The starting design was an 89-residue minibinder against a CPCC family cysteine-rich protein from Gammaproteobacteria, which it met with a helix, a loop and three strands.

Target sequence: MCEKKFTCPCCGYKSLELEPPGTFTICEVCDWEDDNVQFHDPDYEGGANLYSLRQAQYKYSEGYRARLHKPAFKKDSSWVQLAKVPEVEAGG

Starting sequence: ERYYIELGKELNRRYLEAVESDPELRRAEPRGVNVNPNKERPGTITAAIRVEGELVKVMAPIGADIDDILDELLEKRRRVIRERLRRRQ

The binder's strands gathered around target Phe24, with binder Arg50 pairing with target Glu33 nearby. Its first helix lay against target Val37 and Tyr44, and its loop followed target Gly47 to Asn49. All structures and outcomes here were computed, and none was tested by experiment.

## Candidate 1: K9Y and T46L

Binder Lys9 touched target Val37 and Tyr44 and formed a salt bridge with Asp41, while binder Thr46 rested on target Phe24. The candidate ranked about the same and was set aside. Tyr9 kept only the Tyr44 contact and Leu46 stayed on Phe24, suggesting that the salt bridge was dispensable.

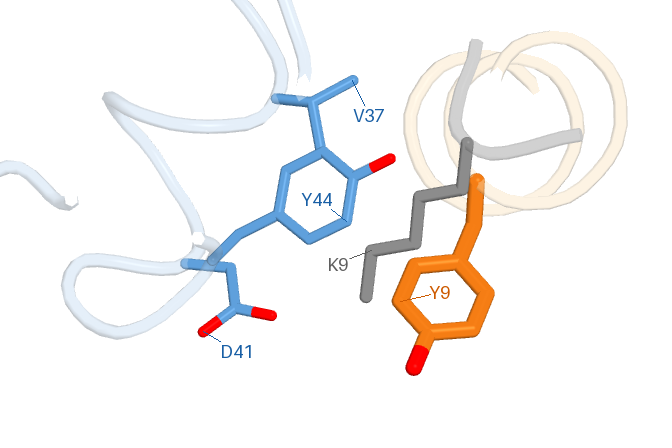
K9Y is shown with the old side chain gray, the new one orange, and target Val37, Asp41 and Tyr44 blue. Here and below, any dashes link polar atoms that lie close in one sampled model; the text follows the consensus of the predictions, so the two can differ.

## Candidate 2: G32T and N36S

Gly32, in the binder's loop, shared a backbone hydrogen bond with target Gly47, and binder Asn36 lay against target Gly22 and Phe24. Predicted affinity decreased. No reliable pose emerged, though a branched threonine may have crowded the closely paired backbones.

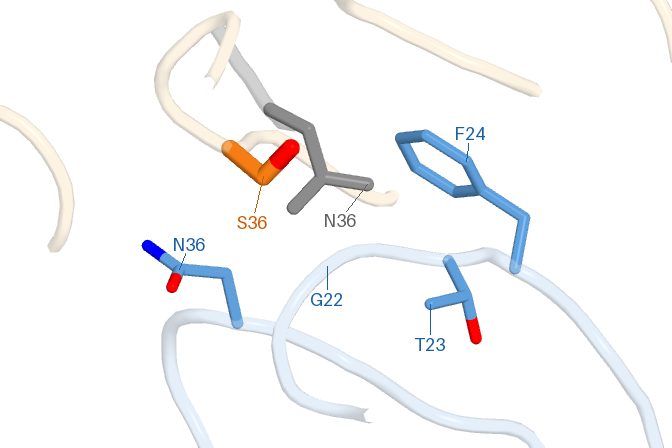
N36S is shown near target Gly22, Thr23 and Phe24.

## Candidate 3: G32L and A48F

Both substitutions enlarged small binder residues, Gly32 beside target Gly47 and Ala48 against target Phe24. The calculation strongly disfavored the pair. The binder could not be placed with confidence, and either bulky group might have held the surfaces apart.

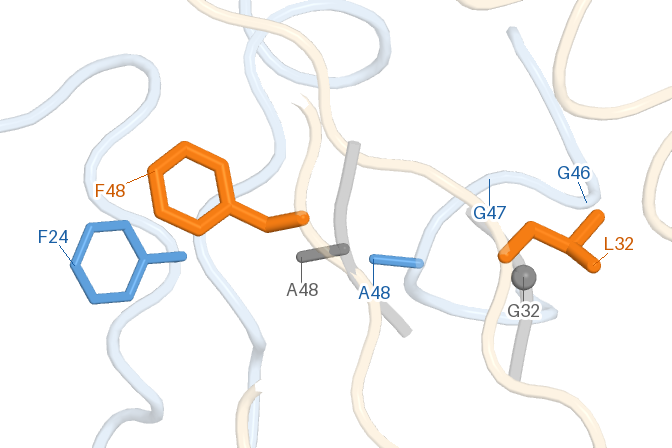
G32L and A48F appear with target Phe24 and Gly47.

## Candidate 4: N34L and N36H

On the binder's first strand, Asn34 touched target Phe24, Asp35 and Ala48 and hydrogen-bonded to the Asp34 backbone, while Asn36 met target Gly22 and Phe24. The ranking hardly moved, so the starting design remained the current lead. Leu34 preserved the packing without the bond, and His36 traded Phe24 for target Asn36. New contacts elsewhere may have offset the losses.

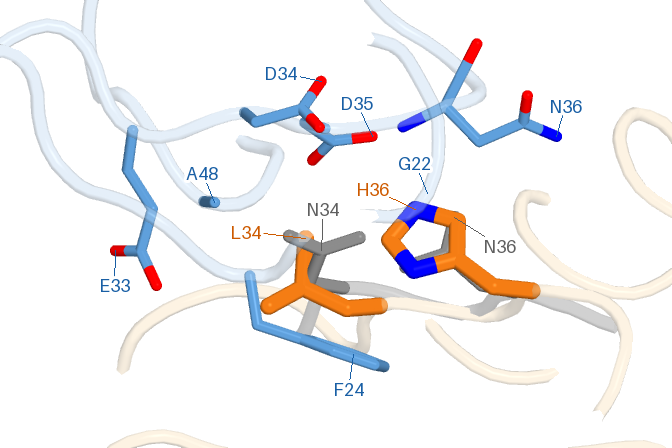
N34L and N36H are drawn among target Gly22, Phe24, Asp34 and Asp35.

## Candidate 5: N12S and L55Q

Binder Asn12 hydrogen-bonded to target Tyr44 from the helix, and Leu55 leaned on target Phe24 from the third strand. This candidate was predicted to bind more tightly and became the current lead. Ser12 bonded to the target Gly46 backbone, and Gln55 to target Glu33 and the Phe24 backbone. These polar matches probably outweighed bonds lost by binder Lys9 and Arg50, though neither substitution was tested alone.

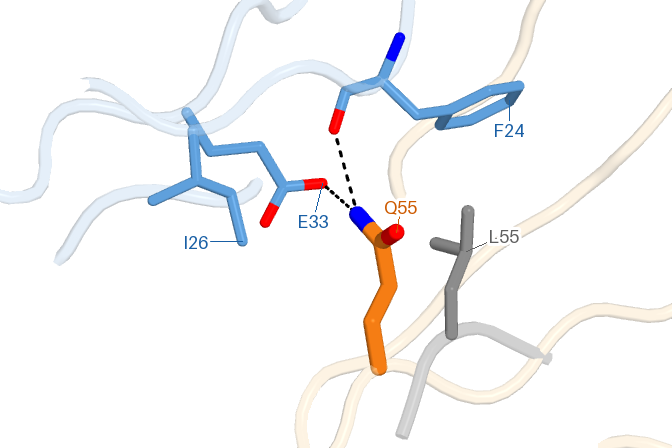
L55Q is shown with target Phe24, Ile26 and Glu33.

## Candidate 6: A48W and R50V

On the binder's second strand, Ala48 touched target Phe24, while Arg50 lay along target Ile26 and formed salt bridges with Asp31 and Glu33. Predicted affinity decreased sharply. Without a dependable pose, crowding by tryptophan and loss of charge pairing were both plausible causes.

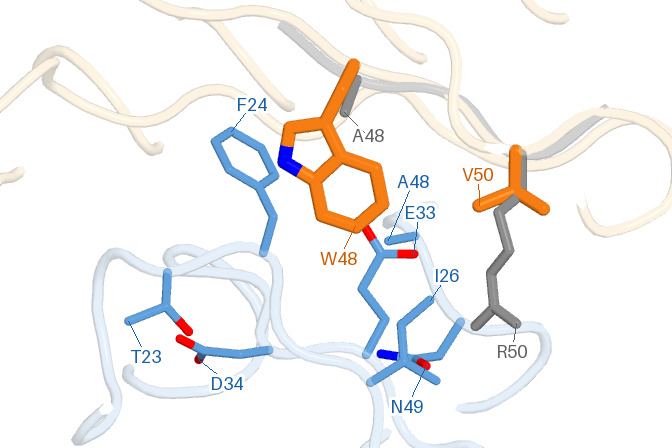
A48W and R50V are overlaid on the earlier design's pose, near target Phe24, Ile26 and Glu33.

## Candidate 7: K9F and Q55K

Binder Lys9 contacted target Val37 and Tyr44, and binder Gln55 bonded to target Phe24 and Glu33. The pair ranked far worse. Its placement was uncertain, but lysine may have been unable to reproduce the hydrogen bonding of glutamine's amide.

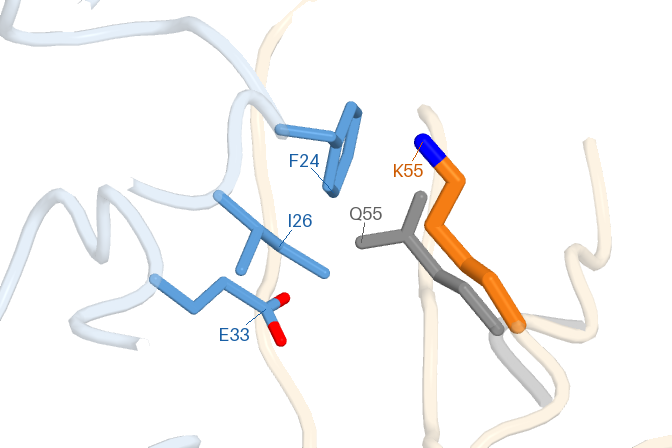
Q55K is laid onto the earlier design's pose beside target Phe24, Ile26 and Glu33.

## Candidate 8: E29M and R50V

Glu29 in the binder's loop touched target Leu50, and binder Arg50 paired with target Asp31 and Glu33. The change was expected to hurt greatly. Met29 still reached Leu50, whereas Val50 only grazed Glu33, pointing to the lost arginine as the likely cause.

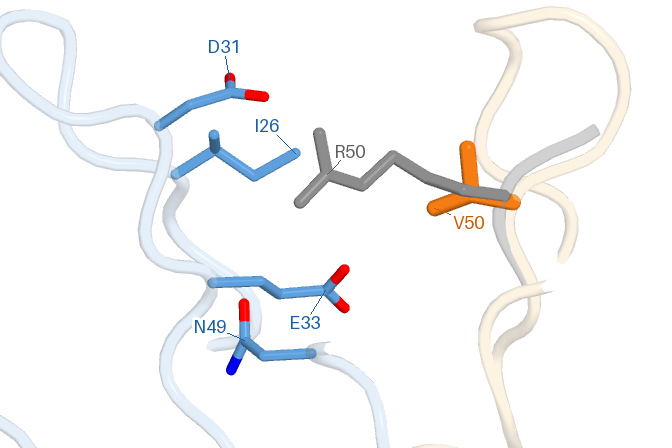
R50V appears with target Ile26, Asp31 and Glu33.

## Candidate 9: P37A and K57F

Binder Pro37, on the first strand, had no lasting target contact, while Lys57, on the third, lay against target Phe24. Predicted affinity increased, and both substitutions were carried forward. Phe57 met Phe24, Ala37 stayed clear, and binder Asn36 switched its hydrogen bond from the backbone of target Thr23 to that of Gly22. Aromatic packing, a strand freed of proline, or both may have helped.

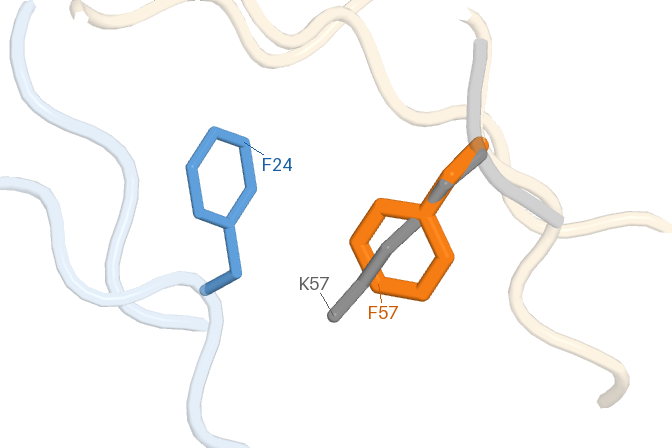
K57F is shown beside target Phe24.

## Candidate 10: E29F, G32E, V35A and Q55R

Binder Glu29 and Gly32 met target Leu50 and Gly47, respectively. Binder Val35 brushed target Phe24 and Asn36, and Gln55 bonded to target Phe24 and Glu33. The combination was heavily disfavored. No trustworthy pose was available to explain it, although earlier candidates replacing Gly32 or Gln55 had also fallen back.

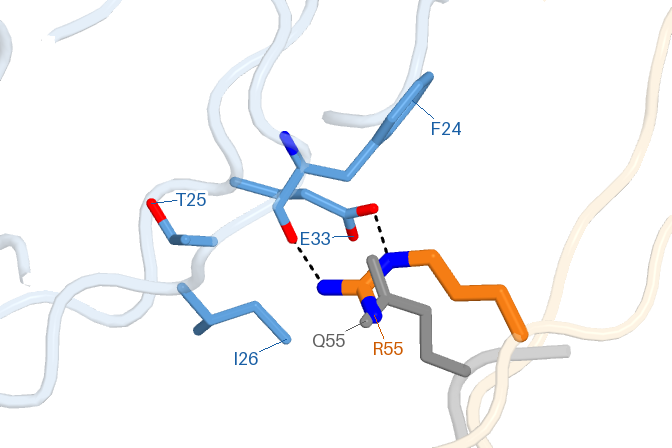
Q55R is drawn near target Phe24, Ile26 and Glu33.

## Candidate 11: Q55Y and F57Y

Binder Gln55 bonded to target Glu33 and the Phe24 backbone, while binder Phe57 packed against that same phenylalanine. The candidate was predicted to bind more weakly. Tyr55 made only glancing contacts and Tyr57 no persistent ones, so the third strand apparently loosened its hold.

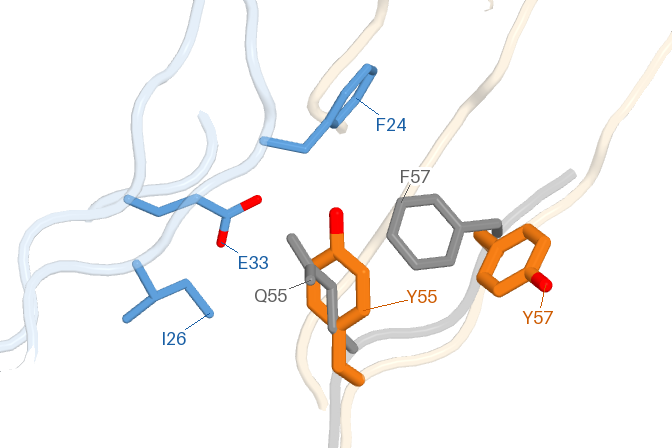
Q55Y and F57Y appear with target Phe24, Ile26 and Glu33.

## Candidate 12: R31L and N36F

Binder Arg31 lay on target Ala48 and Leu50, bonding to the Ala48 backbone. Binder Asn36 touched target Gly22, Phe24 and Asn36, bonding to the Gly22 backbone. The result ranked far below the current lead. Both hydrophobic replacements kept much of the packing but lost those hydrogen bonds, as did binder Ser12 with target Gly46, suggesting that packing alone was insufficient here.

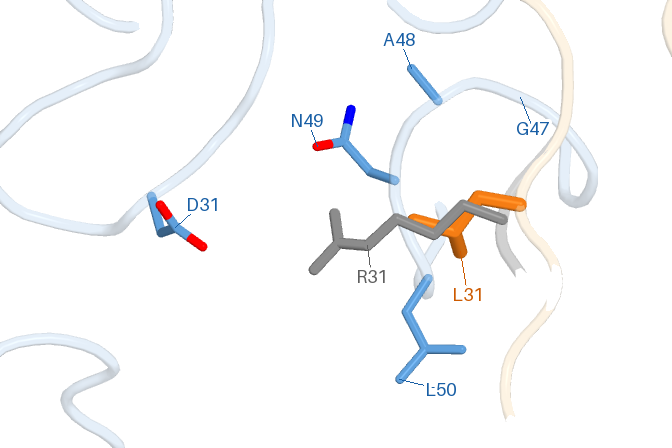
R31L is shown near target Ala48, Asn49 and Leu50.

## Candidate 13: I5W and R50K

Ile5 on the binder's helix touched target Val37, and binder Arg50 engaged target Ile26, Asp31 and Glu33. A large decrease in predicted affinity followed. Trp5 kept its contact, but Lys50 scarcely reached arginine's partners. The site seemed to need arginine's length and forked tip as well as its charge.

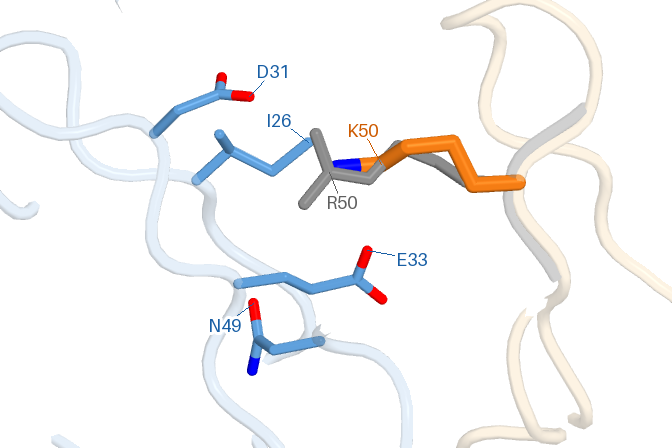
R50K is drawn with target Ile26, Asp31 and Glu33.

## Candidate 14: E1Q and K9Y

In the current lead, binder Glu1 hydrogen-bonded to target Asn36, and Lys9 rested on target Val37 and Tyr44. The calculation favored the pair, and both were kept. Gln1 bonded to target His40, while Tyr9 retained the packing and bonded to target Asp41. That bond, absent in candidate 1, may have contributed, but the gain could not be assigned to tyrosine alone.

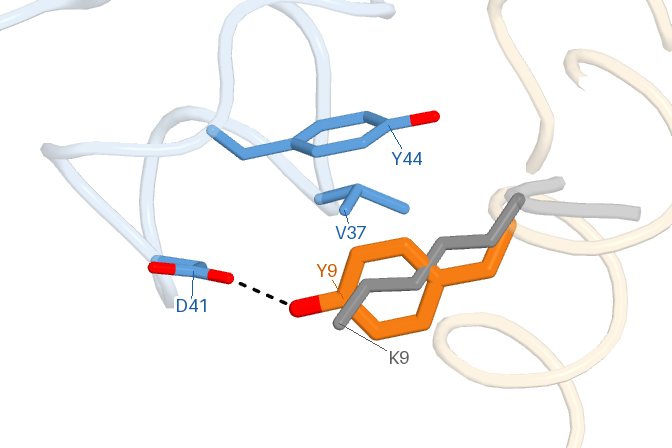
K9Y appears with target Val37, Asp41 and Tyr44.

## Candidate 15: Y3F and T46L

Tyr3 on the binder's helix made no regular target contact, and binder Thr46 touched target Phe24. Predicted affinity was essentially unchanged, and the current lead stood. Phe3 remained off the interface and Leu46 met Phe24, which seemed to accept threonine and leucine alike.

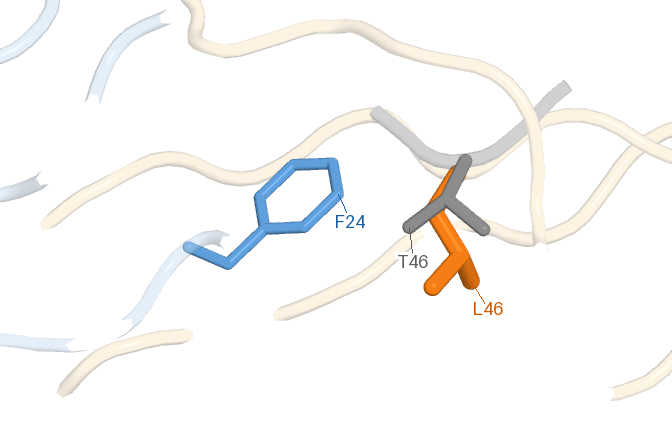
T46L is shown against target Phe24.

## Candidate 16: R13E, Y15F, T46L and V56S

Binder Thr46 touched target Phe24, while Arg13 and Tyr15 on the helix and Val56 on the third strand lacked stable target contacts. The set ranked better and was adopted. Leu46 stayed on Phe24, Glu13 grazed target Tyr44, and Phe15 and Ser56 remained uninvolved. Binder Ile5 gained packing against target Asn36 and Val37, and Tyr9 against target Asp41. Since earlier candidates containing T46L had been neutral, a subtle settling of the helix was a possible explanation.

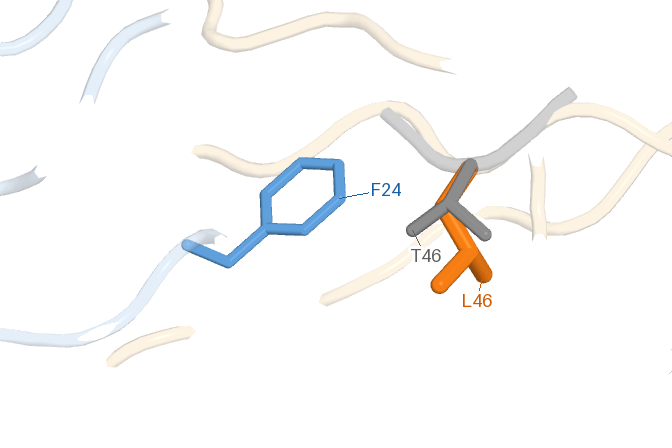
T46L is drawn beside target Phe24.

## The resulting design

Candidate 16 was the best overall and ranked far better than the start, with a confidently predicted interface. It carried E1Q, K9Y, N12S, R13E, Y15F, P37A, T46L, L55Q, V56S and K57F.

Final sequence: QRYYIELGYELSERFLEAVESDPELRRAEPRGVNVNANKERPGTILAAIRVEGEQSFVMAPIGADIDDILDELLEKRRRVIRERLRRRQ

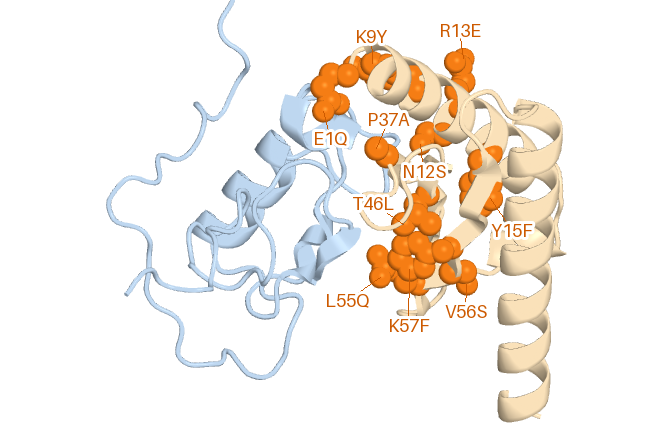
The final complex is shown with the target pale blue, the binder pale orange, and side chains that differ from the start as orange spheres.

The predictions favored surrounding target Phe24 with a small binder Ala48, an aromatic Phe57 and either leucine or threonine at position 46. Beside this cluster, they favored binder Arg50 and Gln55 facing target Ile26 and the acidic Asp31 and Glu33. On the binder's helix, Ile5 and Tyr9 covered the surface around target Val37, with tyrosine also bonding to target Asp41. Binder Ser12, Arg31, Gly32, Asn34 and Asn36 supplied hydrogen bonds to the target backbone, although positions 34 and 36 tolerated leucine and histidine together.

The calculation disfavored every candidate that gave Gly32 a side chain, enlarged binder Ala48, or replaced Arg50 or Gln55, as well as the one that made binder positions 31 and 36 hydrophobic. Those substitutions always came with others, so the clearest warning was against losing Arg50, whose contacts even lysine did not preserve.